Q: Which surface does this 74-residue minibinder cover on its target, ubiquitin-conjugating enzyme E2 2 from Pezizomycotina?

Target: MAEMAQRILMNEFKQLSKEKWTNIELINENVFEWSVALIVLNEESMYYGGYFKAKMTFPRNYPHSPPDFKFIRPLYHPNIYPDGRLCISILHPPGDDEMSGETAAERWSPVQRVETVLISILSLLDDAEVSSPANVDAGVMLRNKPVEYKEMVRKDLELSKQDIPADFVMPTHETAWKKEKDEGEFDMSWEDSDAESLDFGGSESDMDEDQEMDSDFEGDEEDEDEEDTPMKR

Starting binder: MSKYAKKMLKKVNKKINEKKFEKIVKKRLKELKENGIEVSEEDVEAYTIFLLKINKRLKKMGIVPRTGVGYFLQ

In silico complex, binder last:
């Protein structure tokens, strides 16, 4: 079991080391402990340009159990505890916990990878989950005093820059977006269907715009609350 | 294909029909099994829905999608 976890983690580390939006290193050459920096390249984000270091610790039965993730410098954010831990469903272990009724689909499962965890965390920074508060004051401020909230974020952003290694070149959205990780795979699924389809009259809206419906998808959580409790399984 | 997956697939990605979705799920399930990872088909379905959901956000994050759905299913 630990041999499988080590094999999977080394492969994931190798793949993620090619990415510009994260900077990863093994702590003491230990496959089960990673130093991870998340780099926010979304130019529309108030976190843009930040370098947010964290520590990930992996169980020996990875991927059957989730990793731990903890920011070294805690961020002021509704889903981040003052000690740097996250309140994020993708890292909740599988189990019979009644809170798992929220969505089995969004909890940890053995199919998850470090990359998807990190992408989910980056998404969380700009899209706080109000139903899972880890810092109530931050949630209230985000809702009621967004200008002051942005100032708190700006302070965290500046502090994060102290953690940029001296020999590390910070990427930009342009340099990261234009990097071709896999020319064959990149070319086939994304750009061809978007640029040449014309099957909508509206063109790109079919492939790209479906993900904008994530906010619409959150509206669907109300349907989940209608769950028929006395029904058959 | 589970009722959850059918409902969510329509909301998340209208381009992928149920046949293609099931093929992706079965391929991923096979790969996981070959690596000694035991997981339910429902877990693979939920994961696939998750990947389709976040795929659009990748562009805003400056993350180049490798192959659309295939990137996360290999």
């Amino acid at each position: 079991m630990a041999e499988m976890a080590q094999r999977i983690l080394m492969n994931e580390f190798k793949q993620l080391s090619k990415e510009k939006w994260t900077n990863i290193e093994l702590i003491n050459e230990n496959v089960f402990e990673w130093s991870v920096a998340l780099i926010v390249l979304n130019e529309e984000s108030m976190y843009y340009g930040g370098y947010f270091k964290a520590k990930m610790t992996f169980p020996r039965n990875y991927p059957h159990s989730p990793p731990d993730f903890k920011f070294i410098r805690p961020l002021y954010h509704p889903n981040i505890y003052p000690d740097g831990r996250l309140c994020i469903s993708i890292l909740h272990p599988p189990g019979d916990d009644e809170m798992s009724g929220e969505t089995a689909a969004e909890r940890w499962s053995p199919v998850q990878r470090v990359e998807t965890v990190l992408i989910s965390i980056l998404s969380l920074l700009d899209d706080a989950e109000v139903s899972s508060p880890a810092n109530v004051d931050a949630g209230v401020m985000l809702r009621n005093k967004p200008v002051e909230y942005k100032e708190m974020v700006r302070k965290d952003l500046e502090l994060s820059k102290q953690d940029i290694p001296a020999d590390f070149v910070m990427p930009t959205h342009e340099t990261a977006w234009k990097k071709e990780k896999d020319e064959g795979e990149f070319d086939m699924s994304w750009e061809d269907s978007d640029a040449e389809s014309l099957d909508f009259g509206g063109s790109e809206s079919d492939m790209d715009e479906d993900q904008e419906m994530d906010s619409d998808f959150e509206g669907d959580e109300e349907d989940e609350d209608e769950e028929d409790t006395p029904m058959k399984r | 294909m589970s009722k959850y997956a059918k409902k969510m697939l329509k909301k998340v990605n209208k381009k992928i029909n149920e046949k293609k979705f099931e093929k992706i799920v079965k391929k991923r399930l096979k790969e996981l099994k070959e690596n000694g990872i035991e997981v339910s088909e429902e877990d693979v379905e939920a994961y696939t829905i998750f990947l389709l959901k976040i795929n659009k956000r990748l562009k805003k994050m400056g993350i180049v999608p490798r192959t659309g759905v295939g990137y996360f299913l290999q």

A: Mainly the target helix bearing Glu115, Thr116 and Ile119 and the preceding loop around Val111, along with target Trp21, His173 and Trp177. The binder's third helix and the following loop supply much of the contact. All structures and binding effects here are computed, and would need experiments to confirm them.

Q: Do the binder swaps Gly36Asn, Lys53Ile, Arg66Trp and Gln74Phe gain affinity?

A: No, predicted affinity falls. Binder Lys53 and Arg66 lose salt bridges to target Glu106 and Glu19. Ile53 and Phe74 find target Phe217 and Trp190, but that packing apparently cannot replace the charge pairs.

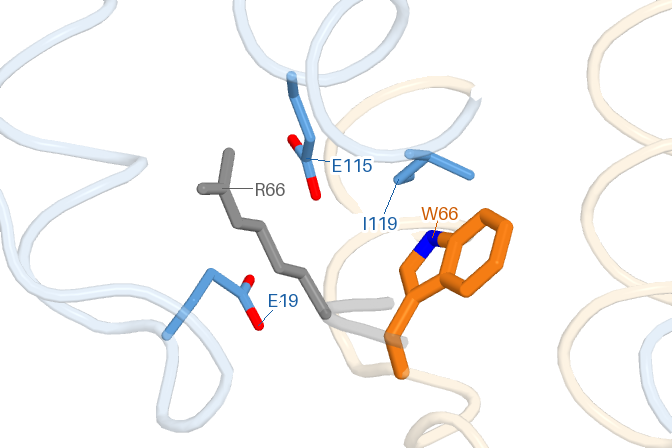
Arg66Trp near target Glu19, Glu115 and Ile119, with the old side chain gray, the new one orange and target residues blue. In every panel, a dashed line is a polar contact in that particular model; the text follows the consensus of the predictions, so the two can differ.

Q: Where does the Met8Lys, Asn35Lys, Lys60Tyr and Pro65Phe mutant stand against the working design, still the starting sequence?

A: Behind it in predicted binding. Binder loop position 65 leaves target Trp190 for Trp21, Glu115 and Ile119. The binder shifts and its Lys59 releases target His173 and Trp177, which may outweigh the new packing.

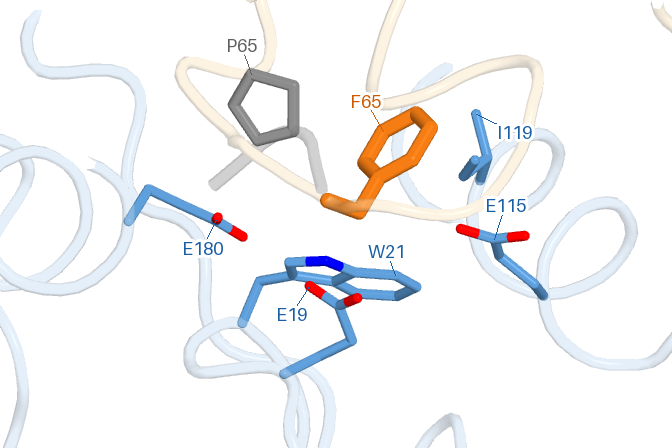
Pro65Phe near target Trp21, Glu115 and Ile119.

Q: Which way does binding move with Asn35Thr, Lys56Ile, Leu58Val and Tyr71His?

A: Downward, as modelled. In the third helix, the shorter Val58 only grazes target Ile119, and in the fourth, His71 loses the tyrosine's hydrogen bond to target Glu115. Either loss could matter.

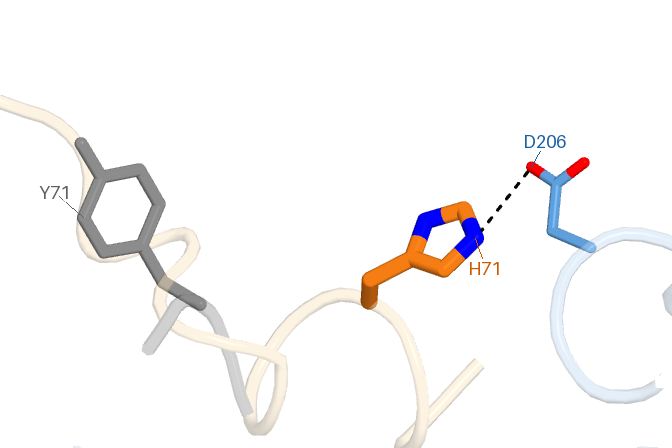
Tyr71His with target Asp206.

Q: Do Lys15Arg and Met61Pro compromise recognition?

A: Yes, predicted recognition suffers. Binder Met61 lies against target Ile119 and Leu122, whereas proline meets target Glu44 in a different pose. Lacking a backbone NH, proline may distort the end of the third helix. Position 15 has no lasting contact either way.

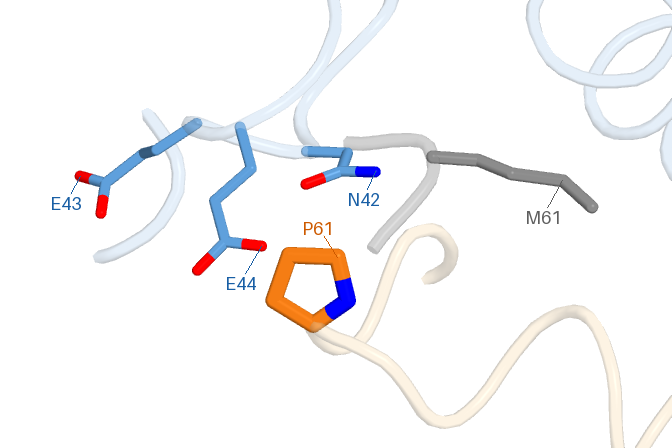
Met61Pro near target Asn42, Glu43 and Glu44.

Q: Is affinity gained with Ile37Tyr, Val39Leu, Ile63Trp and Val64Leu?

A: No, computed affinity drops sharply. All four enlarge loop residues already resting on the target, including binder Ile63 against target Trp21 and Ile119. Crowding is plausible, but the mutant cannot be placed reliably enough to tell.

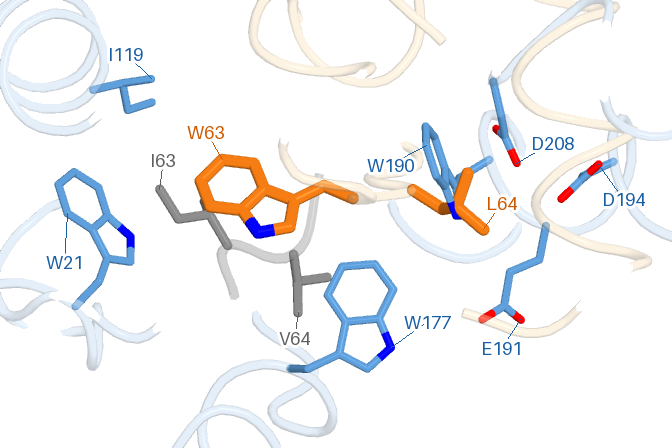
Ile63Trp and Val64Leu overlaid on the earlier pose, near target Trp21, Ile119 and Trp177.

Q: Where do Lys27Phe and Arg57His leave the binder?

A: Ahead in predicted binding, so this becomes the working design. In the third helix, His57 gives up arginine's hydrogen bond to target Ser123 and salt bridge to target Asp127, while position 27 has no stable partner before or after. The contacts do not explain the gain.

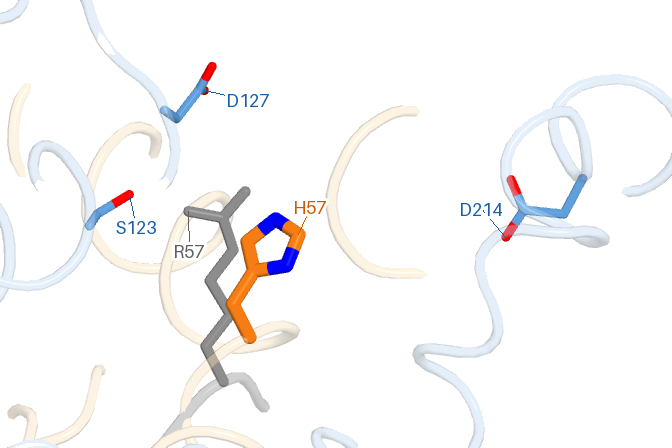
Arg57His near target Ser123 and Asp127.

Q: In which direction do Lys15Arg, Glu31Tyr, Ile63Trp and Gly70Met take binding?

A: Downward, by prediction. In the second helix, Tyr31 trades a salt bridge with target Arg113 for contacts with target Ile8 and Asn11. Trp63 keeps isoleucine's partners and adds target Trp177, but the pose changes, and the extra contact seems not to compensate.

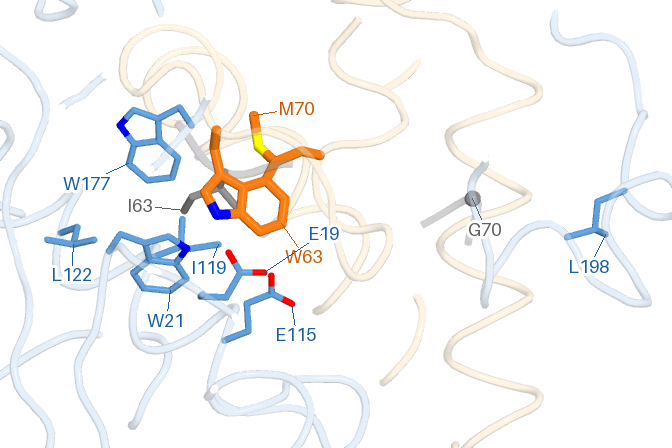
Ile63Trp and Gly70Met with target Trp21, Ile119 and Trp177.

Q: Is recognition compromised by Glu31Leu, Leu58Phe, Lys60Leu and Val64Phe?

A: Yes, severely in the prediction, and no trustworthy pose emerges. Leu31 cannot pair with target Arg113, and the new rings might crowd target Ile119 and Trp177, though that is conjecture.

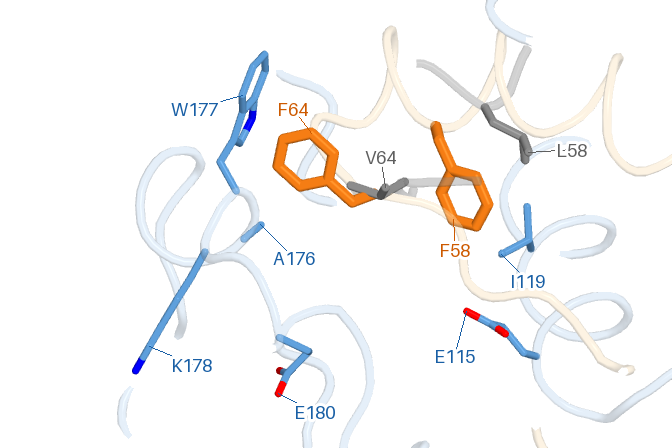
Val64Phe and Leu58Phe with target Ile119, Trp177 and Glu180.

Q: Do Tyr47Asn and Ile63Leu raise affinity?

A: No, they are expected to reduce it. In the third helix, Asn47 keeps target Val111 and hydrogen-bonds to target Gln112. Leu63 retains target Trp21 but loses Ile119, suggesting that branching matters even at equal size.

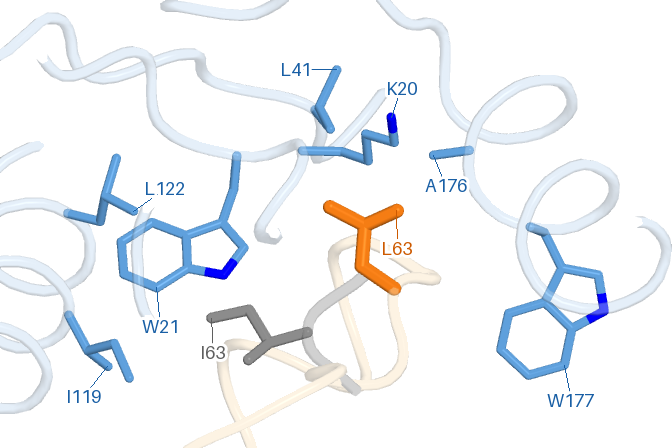
Ile63Leu near target Trp21, Ile119 and Leu122.

Q: Where does Ile63Leu stand when paired with Val64Phe?

A: Behind the working design, as computed. Leu63 again misses target Ile119, and Phe64 only brushes target Trp177, where valine rests against it. Binder Lys59 also loses its backbone hydrogen bond to target His173, so the loop probably seats less well.

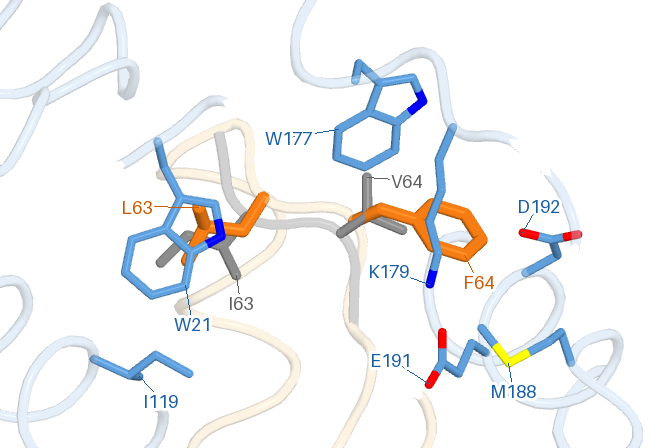
Val64Phe and Ile63Leu with target Trp21, Ile119 and Trp177.

Q: Which way does binding go with Arg28Met, Tyr47Gln, Lys56Asp and Pro65Phe?

A: Downward in the model. Met28, in the second helix, loses arginine's hydrogen bond to the backbone of target Val111, and Asp56 loses lysine's salt bridge to target Glu212. A new hydrogen bond from Gln47 to target Gln112 and fresh packing by Phe65 appear insufficient.

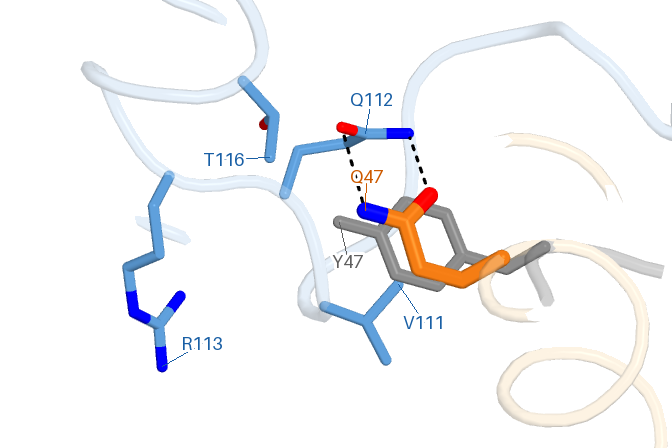
Tyr47Gln near target Val111, Gln112 and Thr116.

Q: Do Tyr47Ala, Ile54Ser, Lys59His and Val64Ile impair recognition?

A: Yes, predicted recognition is far poorer. Binder positions 54 and 63 both lose target Ile119, and His59 keeps target Trp177 but lacks the backbone hydrogen bond to target His173. A small polar serine facing a hydrophobic patch is one suspect among the four swaps.

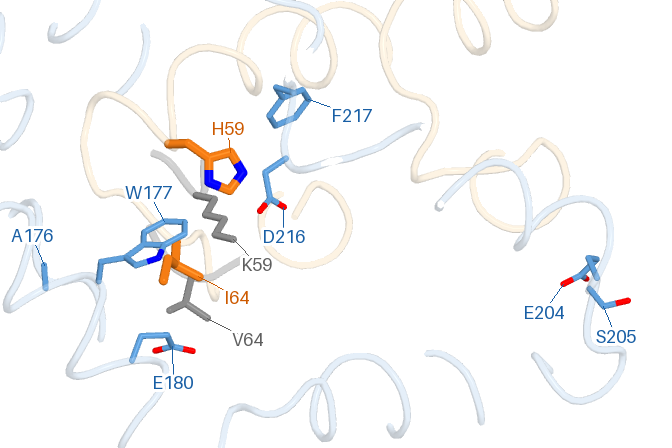
Lys59His and Val64Ile near target Ala176, Trp177 and Glu180.

Q: Is Val64Asn with Pro65Met a gain-of-affinity mutant?

A: No, predicted affinity is about unchanged, and the working design stays. Asn64 remains on target Trp177 and hydrogen-bonds to its backbone, while Met65 moves from that tryptophan to target Glu115 and Ile119. Gains and losses may cancel.

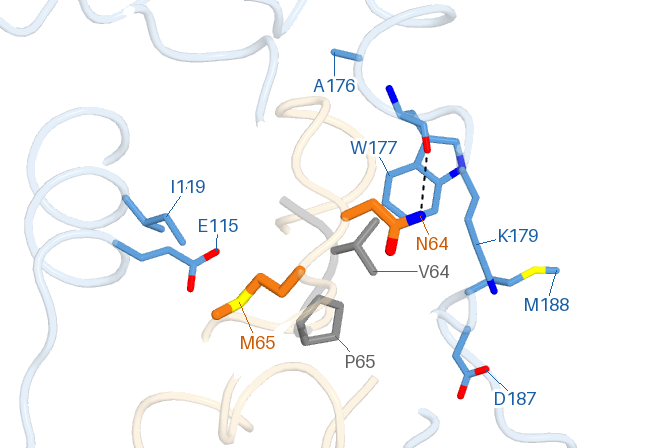
Val64Asn and Pro65Met with target Glu115, Ile119 and Trp177.

Q: How does the Lys14Gly, Lys20Arg, Ile63Val and Arg66Gln mutant compare?

A: It trails in modelled binding. Val63 keeps both of isoleucine's partners, and Arg20 reaches target Asp199 and Phe200. Gln66 replaces a salt bridge to target Glu19 with a hydrogen bond to target Glu115, so losing positive charge beside these acids may contribute.

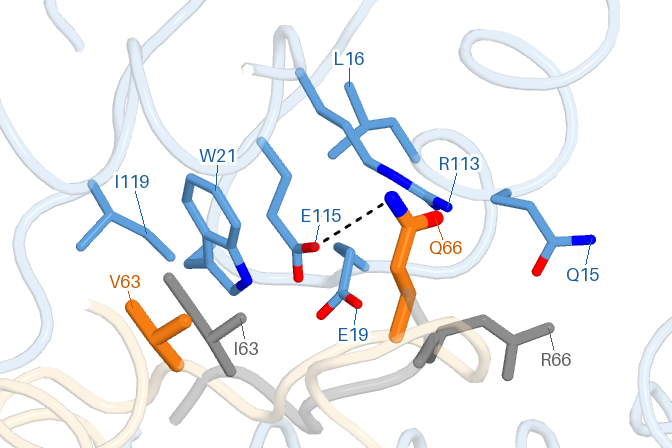
Arg66Gln and Ile63Val near target Glu19, Trp21, Glu115 and Ile119.

Q: What is the direction of change for Arg28Val, Asp43Gln, Tyr47Ala and Lys59His?

A: Strongly upward in predicted binding, and all four enter the working design. The binder adopts a different pose. Val28 removes a positive charge beside target Arg113, Gln43 meets target Ser109, and Ala47 stays on target Val111. His59 holds target His173 and Trp177 as lysine does. Relief of repulsion may help, but no swap is isolated. Tyr47Ala and Lys59His also occur in the much poorer Ile54Ser mutant, so context matters.

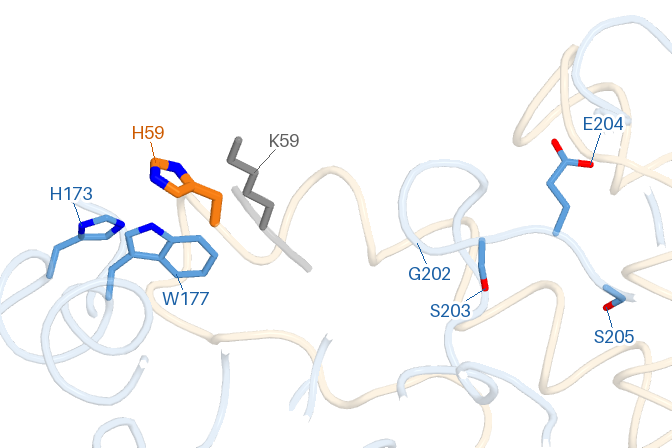
Lys59His near target His173 and Trp177.

Q: Do Asn17Ser and the reversal His59Lys compromise recognition?

A: Yes, greatly, according to the prediction. Lys59 keeps the same partners, but the binder shifts, parting its Pro65 from target Trp177 and its Arg66 from target Glu115. Loop position 17 has no lasting contact, so losing histidine is the likelier cause, though Asn17Ser cannot be excluded.

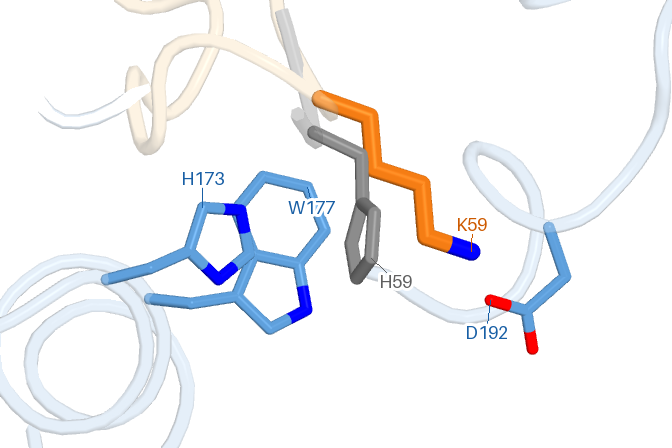
His59Lys near target His173 and Trp177.

Q: Does affinity rise with Asn17Ser, Ile37Leu, Gln43Lys and Gly62Lys?

A: No, computed affinity declines. In a changed pose, Leu37 moves from target Pro63 to Pro110, Lys43 loses target Ser109, and Lys62 meets target Asn42. Glycine may also suit the turn out of the third helix better than lysine.

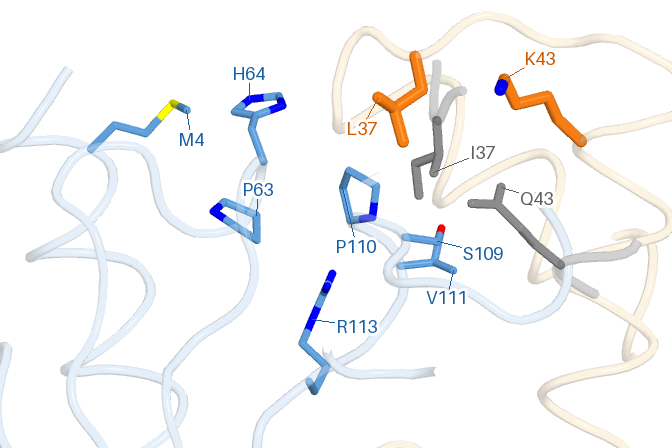
Ile37Leu and Gln43Lys near target Pro63, Ser109 and Pro110.

Q: Where does the Lys30Ile and Glu31Asp mutant stand?

A: Behind the working design in predicted binding. Neither second-helix position engages the target steadily before or after, so contacts offer no explanation. Both new residues favor helices less, which might underlie the altered pose.

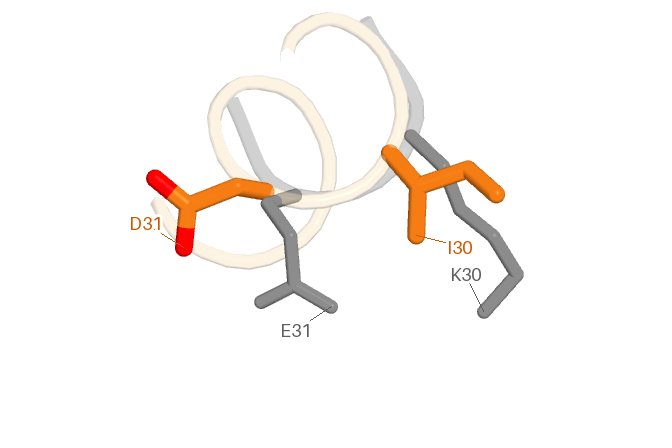
Glu31Asp and Lys30Ile, with no target residue close enough to draw.

Q: Which design is best overall?

A: The one carrying Lys27Phe, Arg28Val, Asp43Gln, Tyr47Ala, Arg57His and Lys59His. It is predicted to bind far better than the start, with a confidently modelled interface.

Its sequence: MSKYAKKMLKKVNKKINEKKFEKIVKFVLKELKENGIEVSEEQVEAATIFLLKINKHLHKMGIVPRTGVGYFLQ

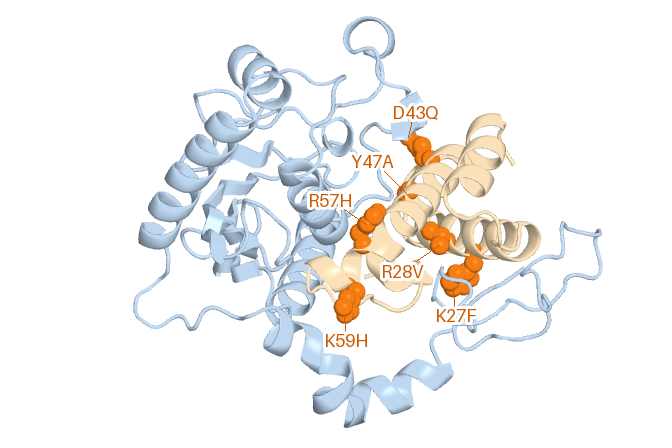
The final complex, with the target pale blue, the binder pale orange and side chains that differ from the start as orange spheres.

Q: What does this target want from a binder?

A: The predictions favor hydrophobic cover for the target helix from Thr116 to Leu122, supplied by binder Phe50, Ile54, Leu58, Met61, Ile63 and Tyr71. Isoleucine at 63 spans target Trp21 and Ile119, and every mutant replacing it fares worse, though always alongside other swaps. Target Val111 takes nonpolar partners too: binder Leu32, Val39, Val44, Ala47 and Phe72.

At the edges, they favor binder His59 by target His173 and Trp177, compact residues at binder 64 and 65 on that tryptophan, binder Gln43 on target Ser109, and a positive binder Arg66 between target Glu19 and Glu115. With the caution that swaps come in groups, they argue against proline in the third helix, bulky rings at binder 58, 63 or 64, shortening binder 54 or 58, and probably positive charge beside target Arg113.